Researcher: The target is a bacterial DUF1801 domain-containing protein: MVSVDEYLAGTSAPNREALERIRRVIKQSLPDAIEQMSYGIPGFKYQGKYLCGYAAFKNHLSFFPASNAIAELHDELAGYKLSKGTIQFTLDNQIPEPLLVKLLAVRRSEIESKK

The starting binder is an antibody Fv: VH: QVQLPESGPRLVKPSETLSLTCSVSGESIDTFGLIWTWIRQHPGKGLEWIGNILNPGIKHYSPSLKTRLTISIDTSKNQFYLRLNSATAADTAVYYCARLRFDDDDDDDDDNPRVVWGQGTTVTVSS VL: DIVMTQSPLSLPVTPGEPASISCRSSQSVLFSDGINYLDWYLQKPGQSPQLLIYLASNRASGVPDRFSGSGSGTYFTLKISRVEAEDVGVYYCMQHYDTPFTFGQGTKVEIK

Predicted structure:
């Protein structure tokens, strides 16, 4: 199983920089979150539950928040290609840090309120 | 309710390509956290994982089949596919598609099961 | 490849009695997150496999509580506290810790 560091080392420098920025925002926002690979995708768990993931592809990058986070913040995501659980972005139209923080907060609150 | 019927030719001639379709209903295949999987079972034998696809950029293949194997996905048709080139009699099996889940819900329930199996389709490779 | 070895391969049972099936992996399936990536499936005669136990010890929805899973690392056990006639079929453990995902050989449970 490839580590997150090994995954990032295998990405192009511009994509790696973009993903490292997201990685840093998550670590700063939820320092108790546990970083791991899940089936080839780097991401984080929080309190034993899926928090988020991120990845680079040939022609785009993606951020994988919880689908409820995308639904709740839908209006703020109008400039991105969306699918269930996925925000596609590009190097020239990255997800701003405040929006990443909002996405994480929705999923964090969902995890903490679960039952 | 998620359903995964398999379809394709039931008889394949040796050296031809074995091609199967898994049609997904009840959820979008363009959903993060899902693992679209092919598994087969030879006559009288156990289960063998063939490979999976999460999206076009993330695929994993059984090493024993890798040189002959292609798994692909078509989100507009809500389908994923198995192609196995250069079929031999050793490829005769029941082929299952399955959907595994690793996303944000650890709990298994009737509305969002962790694993869904197709009904299976028998493919015979024979002259 | 992680080799999964089940024991026994054939298990004749009397209804009402307990049953136990073991599964041993050639390497640990316990990841650094504290989770064992080990599932148990039942394939009843003429049917597709169905999930019984996921991540070593969690019962899937609709699975009776007479089924339980335990173990960690390289050794896992599926127990049926009181076997019923509907429990016949072939039981498989499967690891999804690393590709290729691999199944045990299967344990055929049948009424004696």
């Amino acid at each position: 199983m490839v580590s997150v560091d090994e995954y990032l080392a295998g990405t192009s420098a511009p994509n790696r920089e973009a993903l490292e920025r997201i990685r840093r925002v998550i670590k700063q926002s939820l320092p108790d979150a546990i970083e791991q690979m899940s089936y080839g995708i780097p991401g984080f768990k929080y309190q034993g539950k899926y928090l988020c993931g991120y990845a680079a592809f040939k022609n785009h990058l993606s951020f994988f928040p919880a689908s409820n986070a995308i639904a709740e913040l839908h209006d703020e995501l109008a400039g991105y290609k969306l699918s269930k659980g996925t925000i596609q972005f590009t190097l020239d139209n990255q997800i701003p840090e405040p929006l990443l923080v909002k996405l994480l907060a929705v999923r964090r609150s969902e995890i903490e309120s679960k039952k | 309710q998620v359903q995964l019927p398999e379809s394709g030719p039931r008889l394949v001639k040796p050296s031809e390509t074995l091609s199967l379709t898994c049609s997904v209903s009840g959820e979008s295949i363009d959903t993060f956290g899902l693992i679209w999987t092919w598994i087969r079972q030879h006559p009288g034998k156990g289960l063998e994982w063939i490979g999976n696809i999460l999206n076009p950029g993330i695929k994993h293949y059984s090493p024993s089949l890798k040189t002959r194997l292609t798994i692909s996905i078509d989100t507009s048709k809500n389908q994923f596919y198995l192609r196995l080139n250069s079929a031999t009699a050793a490829d005769t099996a029941v082929y299952y598609c399955a959907r595994l889940r690793f996303d944000d819900d650890d709990d298994d329930d009737d509305d969002n099961p962790r694993v869904v199996w197709g009904q299976g389709t028998t493919v015979t490779v024979s002259s | 490849d992680i080799v999964m070895t089940q024991s026994p391969l054939s298990l004749p049972v009397t209804p009402g009695e307990p049953a136990s099936i073991s599964c041993r992996s050639s390497q640990s399936v316990l990841f650094s997150d504290g989770i064992n990536y080990l599932d148990w499936y039942l394939q009843k005669p003429g049917q597709s496999p169905q999930l019984l136990i996921y991540l070593a010890s969690n019962r899937a929805s609709g699975v009776p509580d007479r089924f339980s899973g335990s173990g960690s690392g390289t050794y896992f056990t599926l127990k049926i506290s009181r076997v019923e006639a509907e429990d016949v079929g072939v039981y498989y453990c499967m690891q999804h810790y690393d590709t290729p995902f691999t199944f045990g050989q299967g344990t055929k449970v049948e009424i004696k």

Where do they meet?

Modeller: Every structure and binding effect here is computed, not measured. HC and LC mark the binder's heavy and light chains, each numbered sequentially; residues without either label are the target's.

HC F32 lies against target I41, Y50, F64 and G85 and makes a backbone hydrogen bond with K84, which HC T31 also touches. HC I58 meets I41 and F57. Target Y39 is surrounded by HC I35, HC F102 and LC F101, and hydrogen-bonds to LC H96. LC F31 rests on M1 and Q36, while LC D33 hydrogen-bonds to Q36 and forms a salt bridge with K45. This design is our first baseline.

Researcher: Is F to N at HC position 32 likely to be harmful to binding?

Modeller: Yes, it is predicted to be very harmful. The phenylalanine in CDR-H1 covers a largely hydrophobic patch, whereas the asparagine variant cannot be placed reliably. A small polar amide is presumably a poor replacement for that ring.

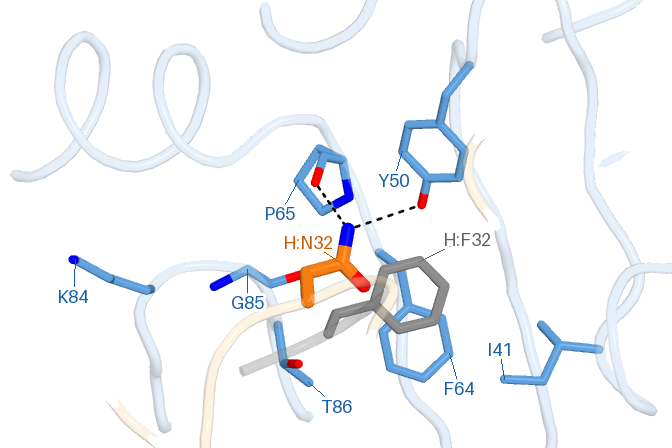
F to N at HC position 32, with the old side chain gray, the new one orange and target residues, including I41, Y50 and F64, blue. In every panel, a dashed line is a polar contact in that particular model; a bond that most other predictions lack is treated as absent in the text.

Researcher: Up, down, or flat: binding after N to V at HC position 55 and D to E at LC position 98?

Modeller: Up, in the prediction. The CDR-H2 asparagine has no consistent partner, but valine settles against target F57, a natural match for a nonpolar side chain. LC position 98 only grazes M1 with either acid. Elsewhere HC H60 gains contact with Y39, and LC D33 loses its hold on Q36. The valine is a plausible contributor, though the two substitutions cannot be separated. Both enter the baseline.

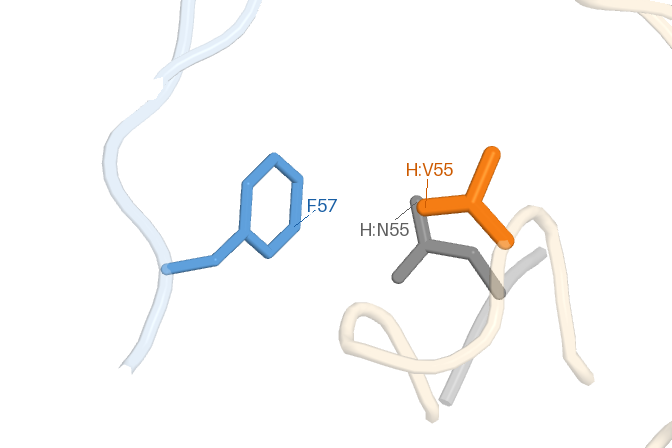
N to V at HC position 55, with target F57.

Researcher: Tell me whether the variant with F to E at HC position 32 gains or loses affinity.

Modeller: It loses a great deal of predicted affinity, so the baseline stands. No dependable bound arrangement emerges. Putting a carboxylate where the ring meets I41, Y50 and F64 would probably mean stripping water from a charge for little return.

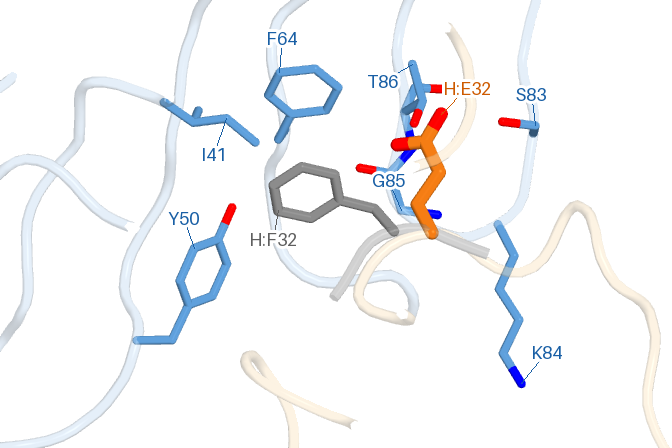
F to E at HC position 32, overlaid on the earlier design's pose, with target I41, Y50, F64 and K84.

Researcher: Would a variant with F to I at HC position 32 outcompete the baseline?

Modeller: No, it is expected to lose by a wide margin, and its placement is uncertain. Isoleucine is hydrophobic, but also smaller and branched near the backbone, which suggests that this patch needs a broad, flat surface as well. Phenylalanine stays.

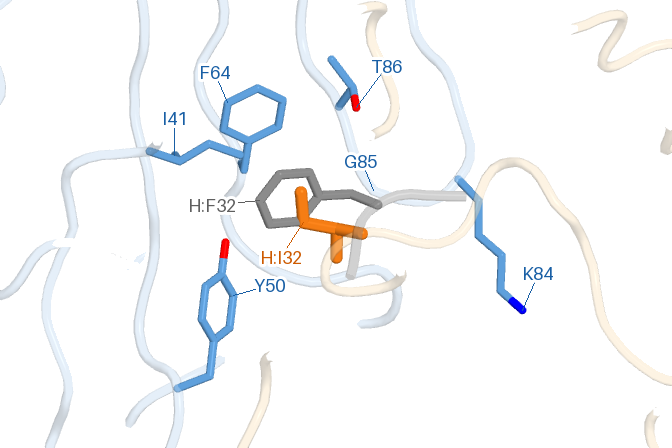
F to I at HC position 32, with target I41, Y50, F64 and G85.

Researcher: If we swap in Y to R at LC position 37, does the binder hold on any differently?

Modeller: Yes, it is predicted to hold on better. The contacts do not explain why: the CDR-L1 tyrosine hydrogen-bonds to target K45, while arginine puts a positive charge near that lysine, which is normally unfavorable. The arginine joins the baseline.

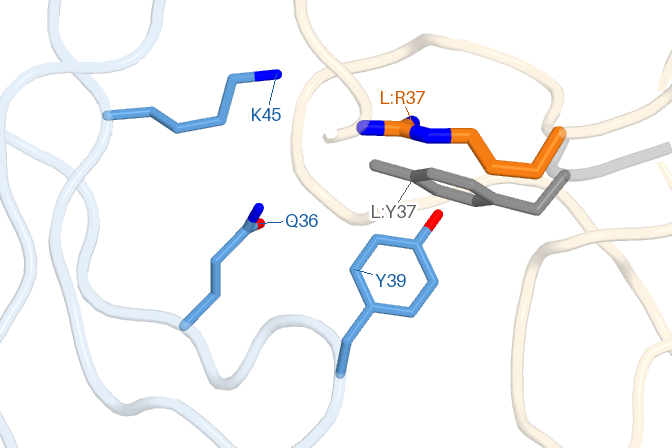
Y to R at LC position 37, with target Q36, Y39 and K45.

Researcher: Does S to E at LC position 32, together with F to S at LC position 101, weaken binding?

Modeller: Yes, modelled binding is far weaker. LC position 32 gives up a faint contact with Q36, and LC position 101, in CDR-L3, no longer reaches Y39. A new salt bridge between HC D106 and K49 does not compensate. Losing the ring beside Y39 seems the likelier cause, but the pair leaves that open. Neither substitution is kept.

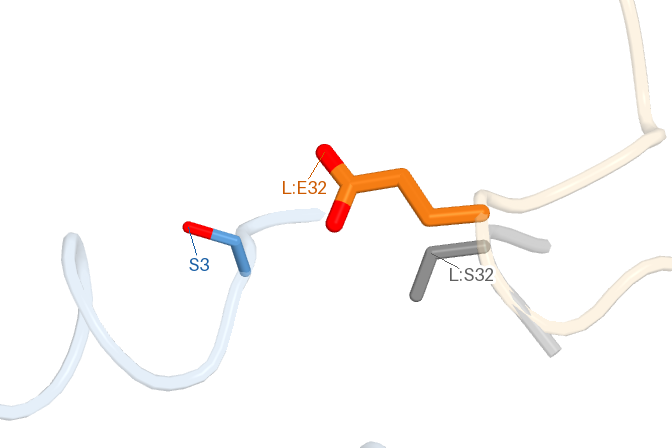
S to E at LC position 32, with the old binder overlaid on the new pose and target S3 shown.

Researcher: With LC R37 in place, is F to E at HC position 32 likely to be harmful?

Modeller: Yes, the predicted harm is severe, and the baseline is unchanged. Phenylalanine still occupies the same hydrophobic patch, and the glutamate variant has no trustworthy position on the target. The light-chain gain apparently cannot make up for the ring.

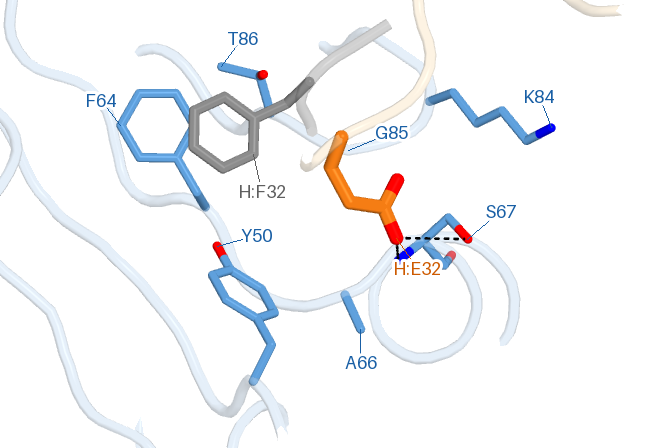
F to E at HC position 32, with target Y50, F64, A66 and K84.

Researcher: Up, down, or flat: binding after D to R at HC position 103 and F to L at LC position 101?

Modeller: Sharply down, as computed. The CDR-H3 aspartate only brushes Y39 and K45; arginine lies against Y50 but comes near the like charge of target R107. Leucine keeps little of the phenylalanine's contact with Y39. HC P56 gains contact with F57 and F64, and HC D105 bonds to the Y50 backbone, but HC V55 leaves F57 and LC H96 loses its bond to Y39. Repulsion, a looser grip on Y39, or both could be responsible. Both substitutions are dropped.

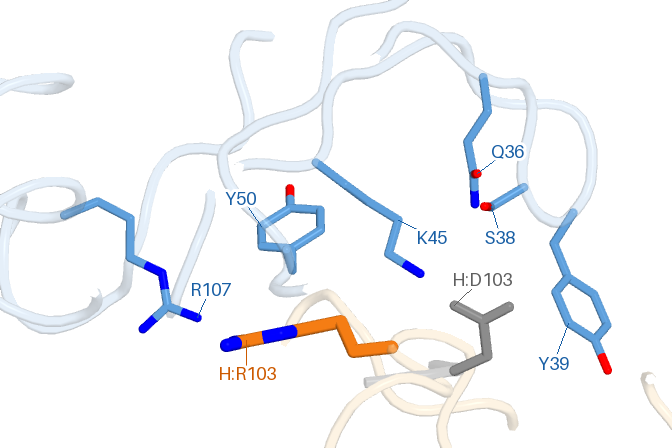
D to R at HC position 103, with target Y39, K45, Y50 and R107.

Researcher: Tell me whether affinity rises or falls with D to E at HC position 103 and D to Y at HC position 104.

Modeller: Neither; predicted affinity is about the same. The longer acid skims Q36 and K45 instead of Y39 and K45, and HC position 104 hardly reaches Y50 with either side chain. Such marginal contacts probably offer little to gain or lose. The baseline keeps both aspartates.

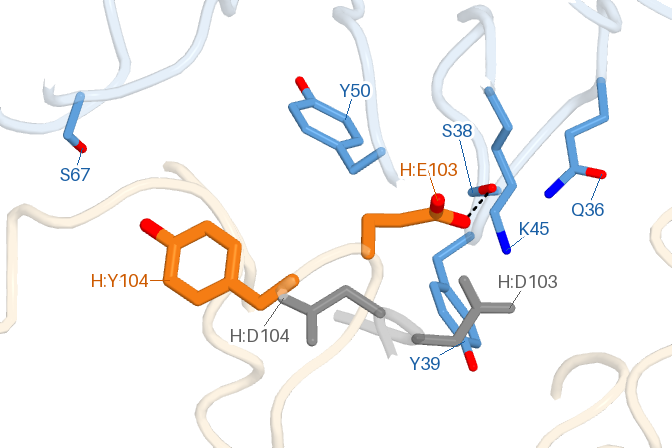
D to E at HC position 103 and D to Y at HC position 104, with target Q36, Y39, K45 and Y50.

Researcher: Would a variant with F to L at LC position 31 outcompete the baseline?

Modeller: Yes, the prediction is that it would. In the baseline this CDR-L1 phenylalanine rests on Q36, whereas leucine rests on M1, a good nonpolar partner. Hydrogen bonds also appear from LC D33 to Q36 and from LC E98 to the M1 backbone, along with a backbone hydrogen bond between HC D103 and K45. The smaller side chain may let its neighbors settle closer. Leucine is carried forward.

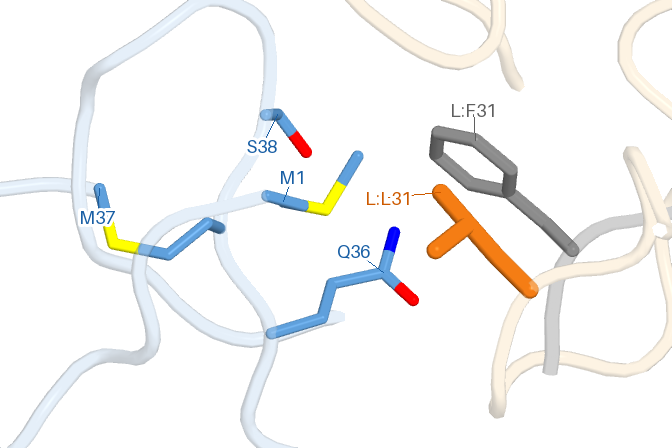
F to L at LC position 31, with target M1, Q36, M37 and S38.

Researcher: If we swap in D to S at HC position 103 and L to F at LC position 31, does the hold change?

Modeller: Yes, the modelled hold loosens. Serine loses the aspartate's hydrogen bonds with Y39 and K45. Phenylalanine returns to Q36, and the bonds from LC D33 to Q36 and LC E98 to M1 disappear, although HC D105 gains one to the Y50 backbone. Undoing the favorable leucine probably accounts for some of the decline; the serine's share is unknown. The baseline stands.

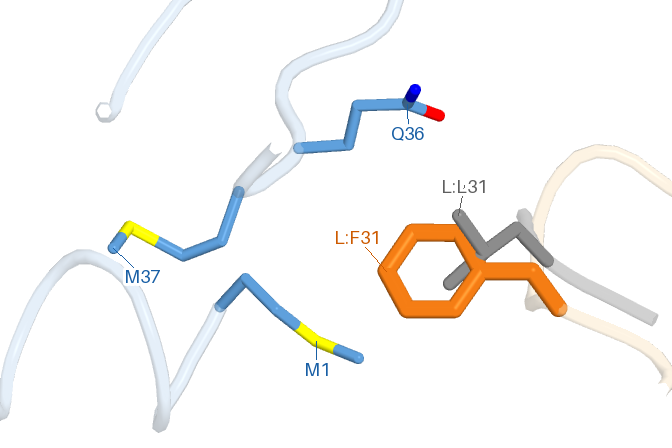
L to F at LC position 31, with target M1, Q36 and M37.

Researcher: Does S to Y at LC position 32 weaken binding?

Modeller: No, predicted binding looks essentially unaffected. In this baseline the serine hydrogen-bonds to Q36, while tyrosine just grazes I34, E35 and Q36. That bond seems dispensable, or else the light contacts offset its loss. Serine stays.

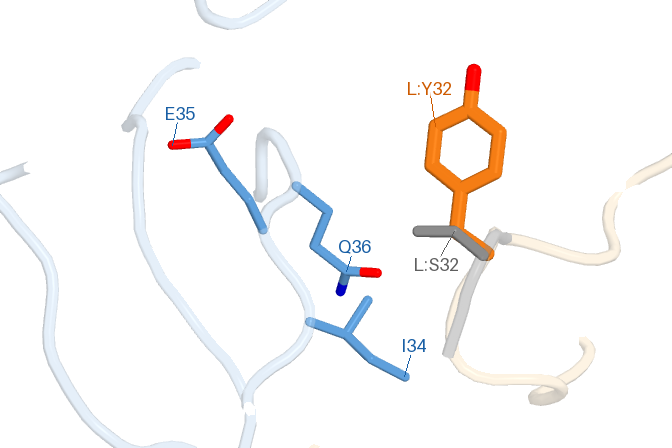
S to Y at LC position 32, with target I34, E35 and Q36.

Researcher: Now that the baseline has LC L31, is F to E at HC position 32 likely to be harmful?

Modeller: Yes, a large loss is again expected, and the variant is set aside. Nothing reliable replaces the ring's packing or the backbone bond to K84. The mismatch between a charge and this patch seems to persist despite improvements elsewhere.

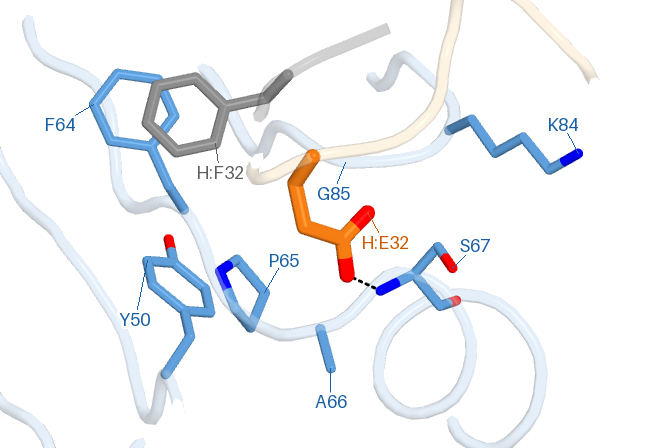
F to E at HC position 32, with target Y50, F64, P65 and G85.

Researcher: Up, down, or flat: binding after R to I at HC position 101 and S to H at LC position 32?

Modeller: Flat, by the prediction. HC position 101, in CDR-H3, stays at the fringe of Y39 either way. Histidine leans on Q36 in place of the serine's hydrogen bond, and the backbone bond between HC D103 and K45 is lost. The effects may be small or may cancel, and neither substitution is adopted.

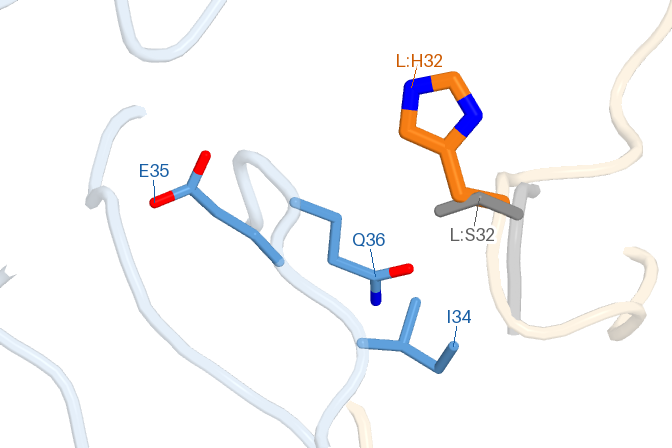
S to H at LC position 32, with target I34, E35 and Q36.

Researcher: Tell me whether the variant with F to L at HC position 32 gains or loses affinity.

Modeller: It is predicted to lose heavily. Leucine still reaches Y50 and F64, but misses I41 and G85 and lacks the backbone bond to K84. HC T31 also leaves K84, and the bonds from HC D103 to K45 and LC S32 to Q36 vanish. This suggests that the full ring helps seat the other loops too. Phenylalanine remains.

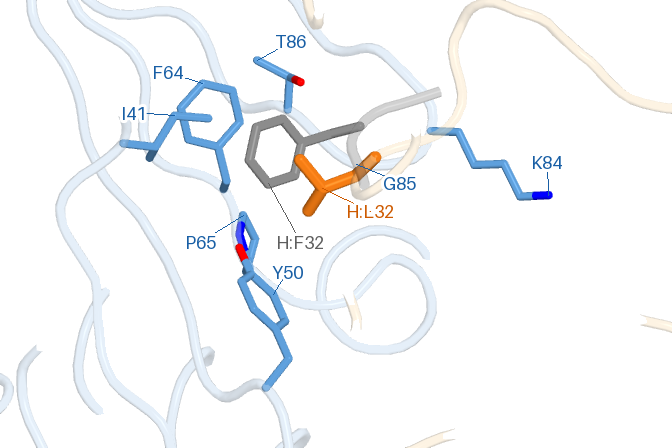
F to L at HC position 32, with target I41, Y50, F64, K84 and G85.

Researcher: Would a variant with D to S at HC position 30 outcompete the baseline?

Modeller: Plausibly not; their computed binding is evenly matched. Either CDR-H1 side chain makes only glancing contact with S83 and K84, so the negative charge appears to add little despite the nearby lysine. The aspartate is retained.

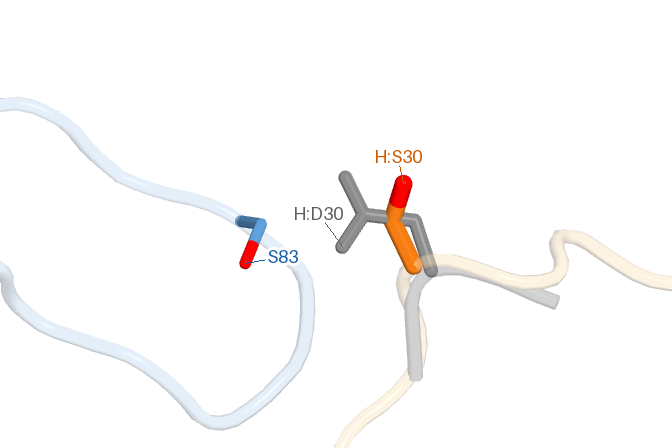
D to S at HC position 30, with target S83.

Researcher: Which design comes out best overall?

Modeller: The one combining N to V at HC position 55, F to L at LC position 31, Y to R at LC position 37 and D to E at LC position 98. It is predicted to bind far better than the start, with a confidently modelled interface.

Its sequence is: VH: QVQLPESGPRLVKPSETLSLTCSVSGESIDTFGLIWTWIRQHPGKGLEWIGNILVPGIKHYSPSLKTRLTISIDTSKNQFYLRLNSATAADTAVYYCARLRFDDDDDDDDDNPRVVWGQGTTVTVSS VL: DIVMTQSPLSLPVTPGEPASISCRSSQSVLLSDGINRLDWYLQKPGQSPQLLIYLASNRASGVPDRFSGSGSGTYFTLKISRVEAEDVGVYYCMQHYETPFTFGQGTKVEIK

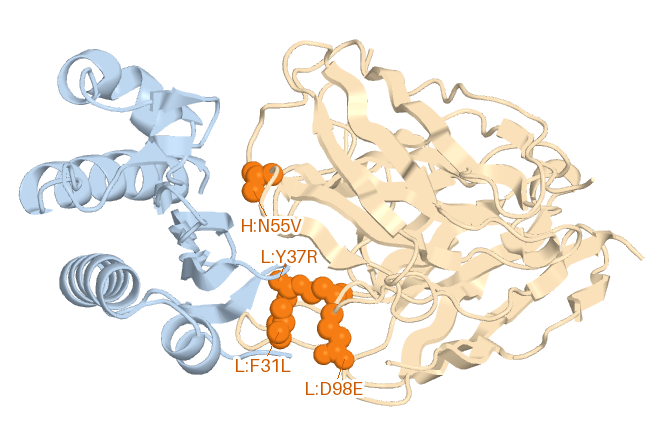
The whole final complex, with the target pale blue, the binder pale orange and side chains that differ from the start as orange spheres.

Researcher: What does this target want from a binder?

Modeller: Above all, the predictions favor phenylalanine at HC position 32, spanning target I41, Y50, F64 and G85. Asparagine, glutamate, isoleucine and leucine are all to be avoided there.

They also favor keeping target Y39 enclosed by HC I35, HC H60, HC F102 and LC F101, with hydrogen bonds from LC H96 and HC D103. Both variants that replace LC F101 fare far worse, though each carries a second substitution. The same caveat applies to the losses with arginine or serine at HC position 103, where an acid is the safer choice.

Nonpolar HC V55 and HC I58 suit target F57. At LC position 31, leucine against M1 is preferred to phenylalanine, alongside LC D33 engaging Q36 and K45 and LC E98 bonding to the M1 backbone. Arginine is favored over tyrosine at LC position 37, for no evident structural reason. HC D106 pairs with K114 in the final model, but its worth is untested. HC positions 30, 101 and 104 appear more tolerant, as does LC position 32 with tyrosine or histidine, though those variants bring no predicted gain.